Researcher: The binder covers a mostly helical surface of a DUF86 domain-containing protein from Devosia, where charged and polar side chains mix with hydrophobic ones.

The target sequence is MSDERIASHLDAIYDAASGAPEIIEHLSKAEFLTNRTAKLAAVMTLVIIGEAAARILQQHPEYAASHPEIPWPNIRSMRNRGAHGYDDLNFETVWDTVTNDLPVLAAQTKLLLGEFGGPLPPQIGS

The starting antibody Fv is VH: DVQLKQSGSSLVQPSQSLSVTCTVSGFSLDSFAVHWVRQSPGKGLEWLGVIRPGGTTSYNAAFISRLSITKDNSKSQVFFKMNSLQARDTAIYYCARGEGYIYHDGAMDYWGQGTSVTVSS VL: DIQVTQTPSSLSASLGGKVTITCKTSQDISKRLAWYQHKPGKGPRLLIHYASILEPGIPSRFSGSGSGRDYSFSISNLEPEDIATYYCLQFNPPLTFGGGTKLEIK

Backbone model:
């Protein structure tokens, strides 16, 4: 169903964005900038989020248009920058995104996921 | 290489419109925002507005009634239009690449060469 | 909108000296502040990103610091090529430049 597919993409965004602080929770910014494993994990997190946003834009454009509070095209652009330009990435920007933007995105996505928990059908014959 | 190339300088009569084209290479307009900034002789740098990967815009409140930024991603072109120019609008106008983030448009890392605009009095 | 107050508006210093320029913002900007050099006849040049991060190719005599609402920029060992106007930029939407600081070397 369209609702299940939309919710699946939102869940991918939520899971990746809400888990992102664990990548860096034990690191200073300076330590992150020299930590290859943390940088790769952060970039892959952004790619996962960007891919889910791209699928919502492509497959459910009316849903994306009804929720302009989420900057779907900006999020999609991070997939392309992460997958195709790793050596050119600004890792200060990646750090800012993980520390300041992903928590906001996680909170927004959680609210949207709540909308898919609509009423259950009435119980019959009990 | 990242480059932003702007259309040439112009002399504009008062109350007429300015149009500047910014042609980009080395990056995609689907992935980066483009800002517009001017430098006037009596003032410093002024941020005018931005167009984002998805085509949404934000404008400096002082210019919003006169300013339109559009783009054609397939041609790698950004179009700047400002109406009702007066002498105080004499300036050098720049396009610049924003770093493009989820909730902010970033600082400007690469700049066009500038378009000198003189408004005759 | 976030207001930015840049001081001083102009300054004069000797070759080999050090200067400091400050920017104060009306609210916490999470270090989303950049410093630019602007010379006549040229486009602005990004020197420092995220308050303290030197851009590639920028000499280490340029530096930046700060957090919250208070940011500073310094040039040590001043050279003749440093004659320019310097601007801070806060880059939370909508973007705001400081008023600029015209540096002259006597």
């Amino acid at each position: 169903m369209s609702d299940e597919r939309i919710a699946s993409h939102l869940d991918a965004i939520y899971d990746a964005a809400s888990g992102a602080p664990e990548i860096i929770e034990h690191l200073s910014k300076a330590e992150f900038l020299t930590n290859r494993t943390a940088k790769l994990a952060a970039v892959m997190t952004l790619v996962i989020i960007g891919e889910a946003a791209a699928r919502i834009l492509q497959q459910h454009p009316e849903y994306a248009a009804s929720h302009p509070e989420i900057p779907w095209p900006n999020i999609r652009s991070m997939r392309n920058r992460g997958a195709h330009g790793y050596d050119d990435l600004n890792f200060e920007t990646v750090w800012d995104t993980v520390t300041n933007d992903l928590p906001v995105l996680a909170a927004q996505t959680k609210l949207l996921l709540g909308e898919f928990g609509g009423p259950l059908p009435p119980q019959i014959g009990s | 290489d990242v480059q932003l190339k702007q259309s040439g300088s112009s002399l504009v009569q008062p109350s007429q419109s300015l149009s500047v084209t910014c042609t980009v290479s080395g990056f995609s307009l689907d992935s980066f925002a483009v800002h517009w900034v001017r430098q006037s002789p009596g003032k410093g740098l002024e941020w005018l507005g931005v167009i984002r990967p998805g085509g949404t815009t934000s404008y400096n409140a002082a210019f919003i009634s006169r300013l339109s930024i559009t783009k054609d991603n397939s041609k790698s072109q950004v179009f700047f239009k400002m109406n009702s120019l007066q002498a105080r609008d004499t300036a050098i106008y720049y396009c610049a690449r924003g770093e493009g983030y989820i909730y902010h448009d970033g600082a400007m890392d690469y700049w066009g060469q500038g378009t000198s605009v003189t408004v005759s009095s | 909108d976030i207001q930015v107050t840049q001081t001083p508006s102009s300054l004069s210093a000797s070759l080999g000296g050090k200067v400091t320029i400050t920017c104060k913002t009306s609210q916490d900007i999470s270090k989303r502040l950049a410093w630019y050099q602007h010379k006549p006849g040229k486009g602005p040049r990004l020197l420092i990103h995220y308050a303290s991060i030197l851009e590639p190719g920028i000499p280490s005599r340029f530096s930046g610091s700060g957090s919250g609402r208070d940011y500073s920029f310094s040039i040590s060992n001043l050279e003749p090529e440093d004659i320019a106007t310097y601007y801070c930029l806060q880059f939370n939407p909508p973007l705001t430049f400081g008023g600029g600081t015209k540096l002259e070397i006597k």

Modeller: All structures and outcomes here are predictions, and no binding has been measured. Binder residues carry HC or LC for the heavy or light chain, and unlabelled residues are the target's. Numbering is sequential along each chain, not by an antibody scheme. Each step modifies the template, the best design so far.

Researcher: LC R32, in CDR-L1, forms salt bridges with D96 and D101. Which way does LC R32N move binding?

Modeller: Sharply downward, in the prediction. No reliable pose emerges. Short, neutral asparagine presumably cannot replace a long cation between two acids.

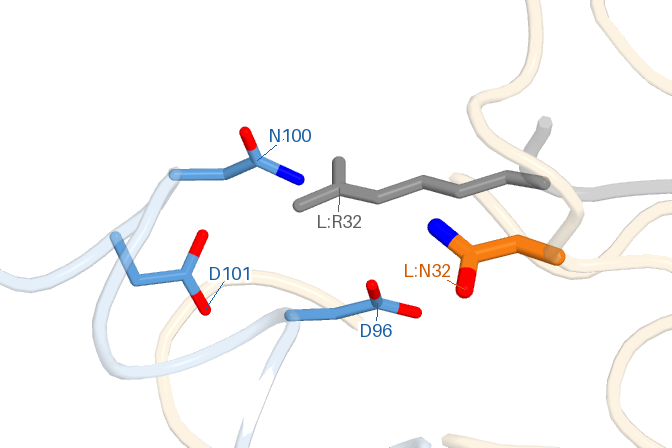
LC R32N with target D96, N100 and D101; the old side chain is gray, the new one orange and the target's residues blue. The close-ups each come from a single predicted structure, whose polar contacts are dashed; the text counts only contacts that most of the models share.

Researcher: Does replacing that same bridging arginine with tyrosine, LC R32Y, reduce binding?

Modeller: Yes, predicted binding falls steeply. Tyrosine hydrogen-bonds to N100, but the salt bridges go, and HC Y101 replaces HC H104 in bonding to D96. A hydroxyl seems a poor substitute for the charge.

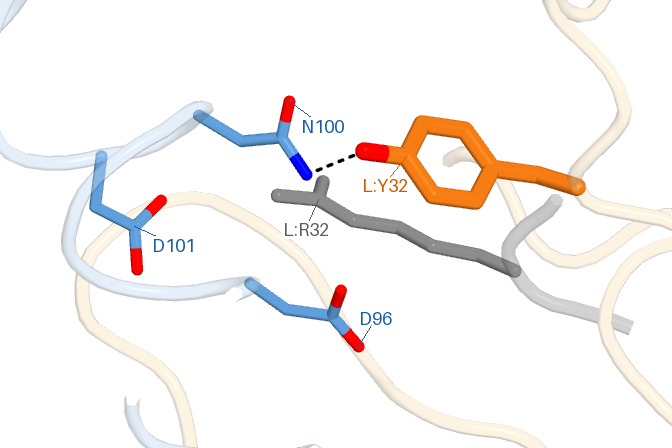
LC R32Y with target D96, N100 and D101.

Researcher: HC Y103, in CDR-H3, lies against P71, D101, V104, L105 and Q108, and hydrogen-bonds to Q108. Does HC Y103N strengthen or weaken binding?

Modeller: It is predicted to weaken it greatly, and the placement becomes uncertain. Asparagine is probably too small and polar for this largely hydrophobic patch.

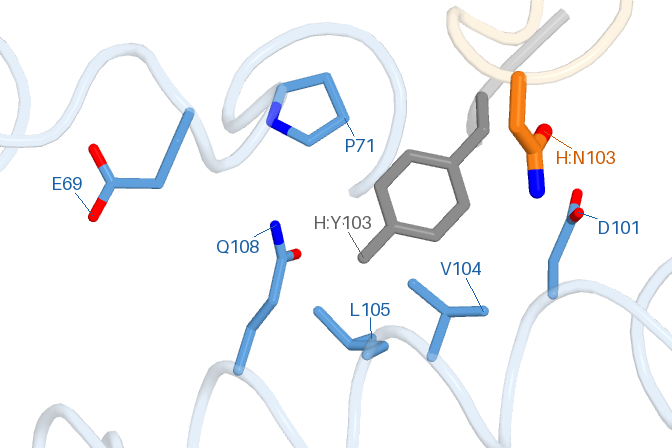
HC Y103N, laid onto the template's pose, with target P71, D101, V104, L105 and Q108.

Researcher: HC Y101 hydrogen-bonds to T93 and, through its backbone, to N74. LC Y50, in CDR-L2, rests on E92, T93 and D96, bonding to D96. How do HC Y101H, HC Y103L and LC Y50G together compare with the template?

Modeller: They probably underperform it by far. Histidine keeps only packing on T93, leucine misses L105 and Q108, and glycine makes no lasting contact. Removing three tyrosines likely strips too much surface, though I cannot apportion the loss.

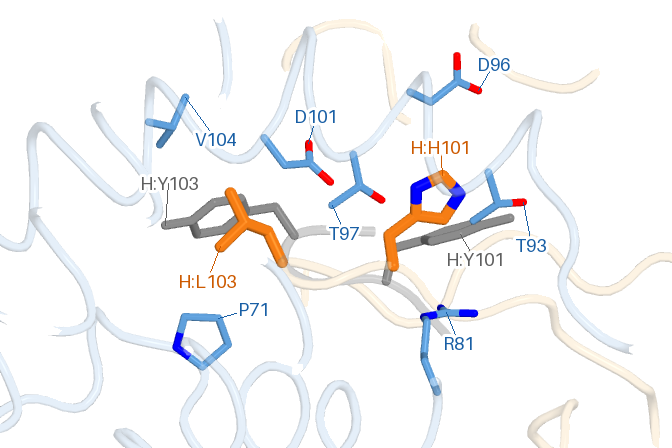
HC Y103L and HC Y101H with target P71, T93, D101 and V104.

Researcher: HC D30, in CDR-H1, only grazes S77. What would you expect from HC D30Y?

Modeller: Probably much weaker binding. The ring reaches H84 and CDR-H2 gains contacts, but HC H104 and LC Y50 lose their hydrogen bonds to D96. The new contacts may come at the expense of the fit across the interface.

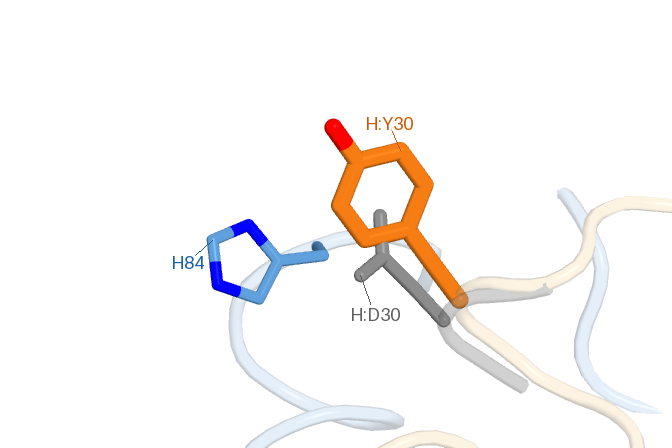
HC D30Y with target H84, the old binder laid onto the new pose.

Researcher: How does HC Y103L alone, replacing the ring that spans P71 to Q108, compare in affinity?

Modeller: It is predicted to fall far short. Leucine touches P71, I75, D101, V104 and L105, but the Q108 bond goes, the pose shifts and LC R32 loses its bridge to D96. Hydrophobicity alone seems insufficient without tyrosine's reach and hydroxyl.

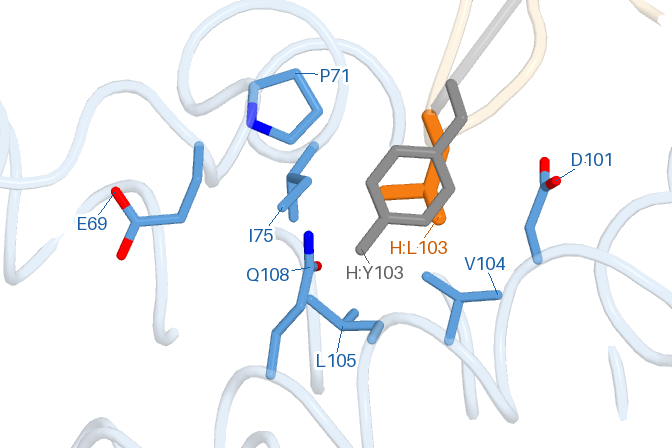
HC Y103L with target P71, I75, D101, V104, L105 and Q108.

Researcher: Back at the aspartate that brushes S77, which way does HC D30E move binding?

Modeller: Neither way, as modelled, so the template stays. Glutamate makes a backbone hydrogen bond to N80. Keeping the charge and roughly the size probably disturbs little at this edge.

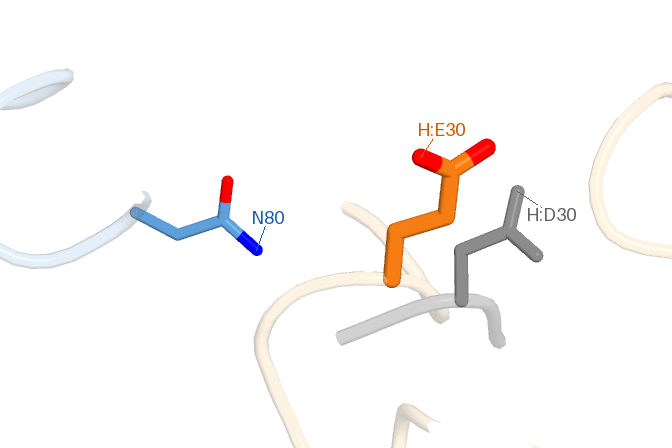
HC D30E with target N80.

Researcher: HC I102, in CDR-H3, nestles against P71, I75, T97 and D101, and its backbone bonds to N74. Does HC I102Q reduce binding?

Modeller: Yes, the predicted drop is large, with no dependable pose. A polar amide is probably costly to bury where isoleucine fits.

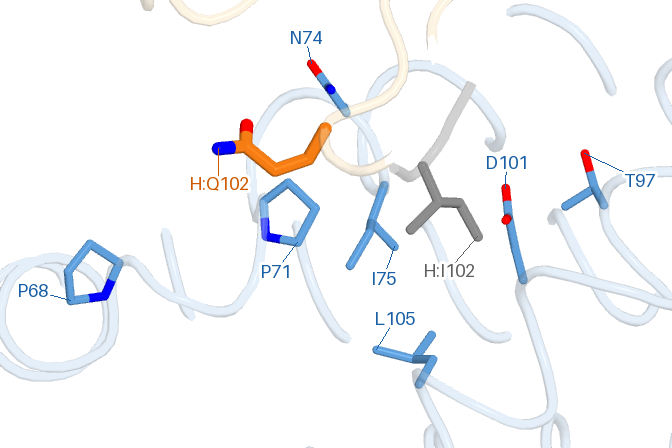
HC I102Q, laid onto the template's pose, with target P71, N74, I75, T97 and D101.

Researcher: HC S31, in CDR-H1, touches R81. Does HC S31Y strengthen or weaken binding?

Modeller: It is predicted to strengthen it, and this variant becomes the template. The ring lies against N80 and R81. HC G100 loses its backbone bond to R81, but HC E99 gains a salt bridge there and a bond to the N90 backbone, while HC Y101 reaches V94. The wider packing and new charge pair may both help.

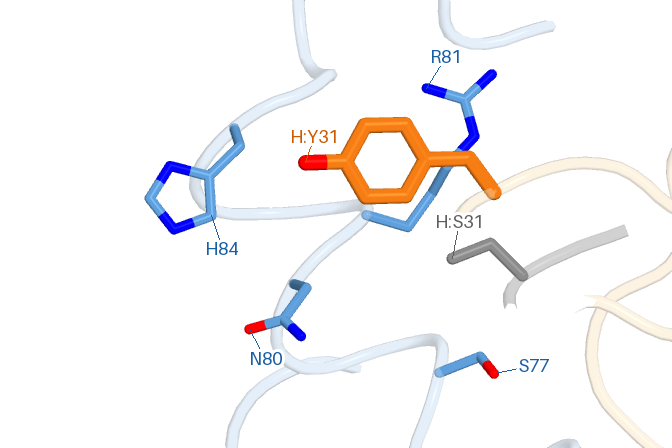
HC S31Y with target S77, N80, R81 and H84.

Researcher: In this template LC R32 still bridges D96 and D101. How does LC R32Y fare now?

Modeller: It probably underperforms the template by a wide margin. Tyrosine now hydrogen-bonds to D101, but the salt bridges and the HC H104 bond to D96 vanish. Seeing this in both backgrounds suggests that the acidic pair needs a positive partner.

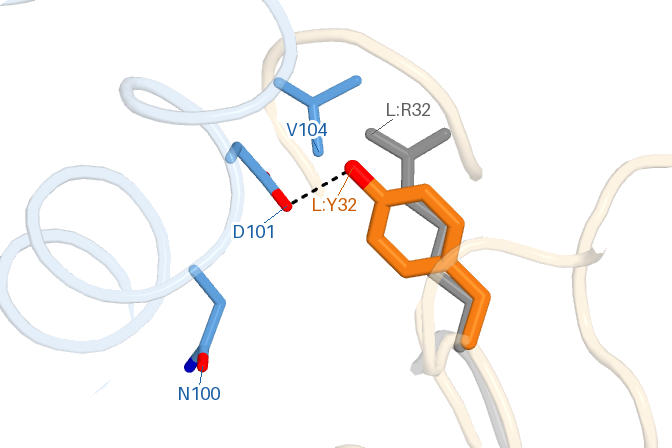
LC R32Y with target N100, D101 and V104, the old binder laid onto the new pose.

Researcher: HC F32 leans on R81, HC Y101 now covers M78, T93, V94 and T97, and LC I53 touches E92. What do you expect from HC F32I, HC Y101D and LC I53L together?

Modeller: Probably far weaker binding. The new isoleucine and leucine make no stable contact, the pose moves, and HC E99 loses its bridge to R81. Aspartate bonds to T97 but sits near D101. Repulsion is plausible, though no substitution is isolated.

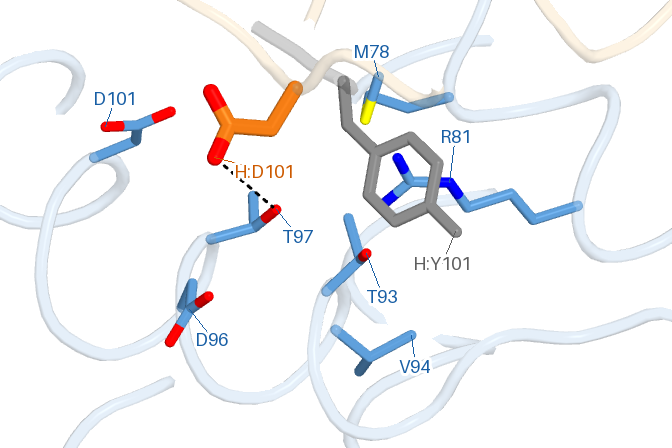
HC Y101D with target M78, T93, V94, T97 and D101.

Researcher: HC Y31 lies on N80 and R81, HC G100 skims T93, and HC Y101 covers the patch around V94. How does combining HC Y31S, HC G100P and HC Y101G compare in affinity?

Modeller: It is predicted to outperform the template and takes its place. The restored serine hydrogen-bonds to N80. Backbone bonds join proline to R81, glycine to N74 and HC I102 to D101. Proline may stiffen the loop while glycine lets it settle closer, but the credit belongs to the set.

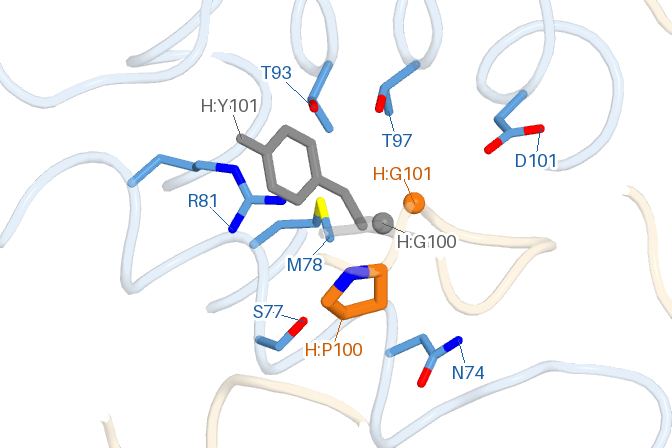
HC Y101G and HC G100P with target N74, R81, T93 and D101.

Researcher: HC E99, in CDR-H3, pairs with R81 and hydrogen-bonds to N90 and T93. Which way does HC E99D move binding?

Modeller: No real change is predicted, and glutamate stays. The shorter acid loses N90 but keeps R81 and T93, which appears to be enough.

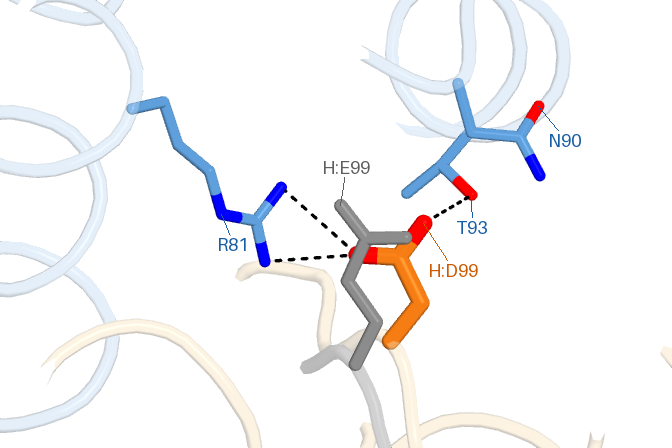
HC E99D with target R81, N90 and T93.

Researcher: LC Y50 rests on E92, T93 and D96. Does LC Y50W reduce binding?

Modeller: Yes, predicted binding is lower. Tryptophan touches the same residues, while HC D105 loses a hydrogen bond to N74. That bond also goes with HC E99D at no evident cost, so the contacts leave this result unexplained.

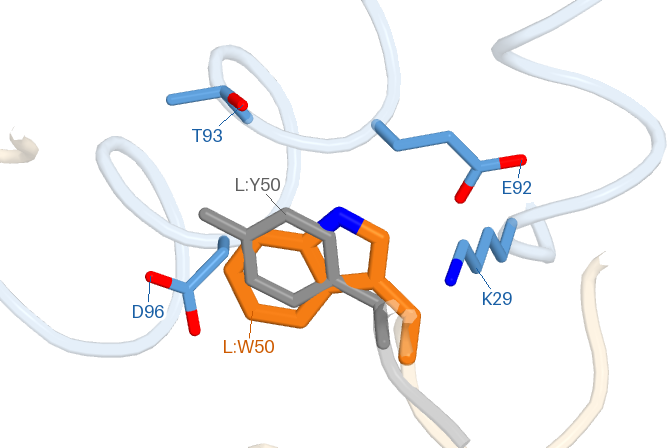
LC Y50W with target K29, E92, T93 and D96.

Researcher: HC G54, in CDR-H2, hardly reaches P73 and R76, HC G101 bonds to N74 through its backbone, and LC I53 touches E92. Do HC G54D, HC G101F and LC I53F together strengthen or weaken binding?

Modeller: They are predicted to weaken it. Aspartate forms a salt bridge with R76, HC F101 keeps the N74 bond and covers M78, T93, V94 and T97, and LC F53 still meets E92. However, HC I102 loses its backbone bond to N74, and HC E99 its bond to N90. Added bulk may unseat the loop, though the cause cannot be pinned on one substitution.

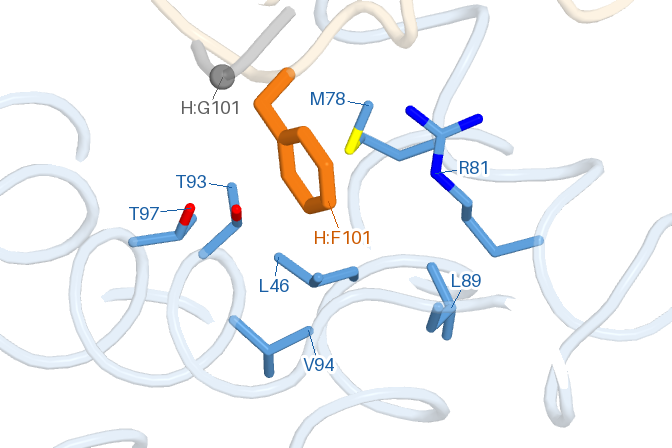
HC G101F with target M78, T93, V94 and T97.

Researcher: Which design comes out best overall?

Modeller: The one carrying HC G100P and HC Y101G, with HC S31 restored. Its interface is confidently modelled, and it is predicted to bind far better than the start.

Its sequence is VH: DVQLKQSGSSLVQPSQSLSVTCTVSGFSLDSFAVHWVRQSPGKGLEWLGVIRPGGTTSYNAAFISRLSITKDNSKSQVFFKMNSLQARDTAIYYCARGEPGIYHDGAMDYWGQGTSVTVSS VL: DIQVTQTPSSLSASLGGKVTITCKTSQDISKRLAWYQHKPGKGPRLLIHYASILEPGIPSRFSGSGSGRDYSFSISNLEPEDIATYYCLQFNPPLTFGGGTKLEIK

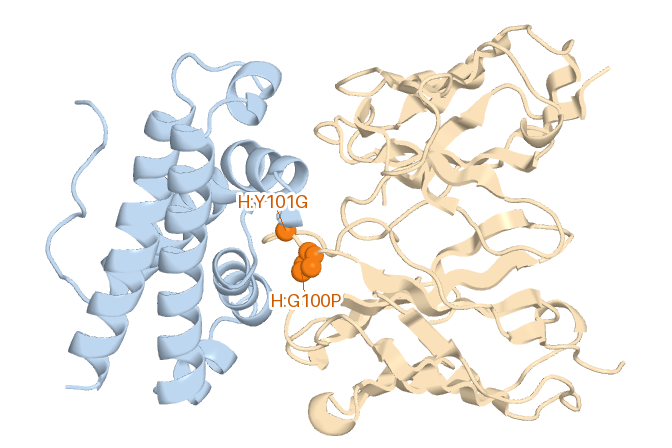
The whole final complex, with the target pale blue, the binder pale orange and side chains that differ from the start as orange spheres.

Researcher: What does this target want from a binder?

Modeller: The predictions favor a positively charged arginine at LC 32 for D96 and D101, hydrophobic isoleucine at HC 102 against I75, M78 and T97, and tyrosine at HC 103 reaching from P71 to Q108. They favor proline and glycine together at HC 100 and 101, with backbone bonds to R81 and N74. Either acid suits HC 99, opposite R81, and tyrosine is preferred to tryptophan at LC 50.

They argue against neutralizing LC R32, putting a polar amide at HC 102, shrinking HC Y103 or placing tyrosine at HC 30. Extra contacts appear worth little when they disturb the bonds around N74 and D96.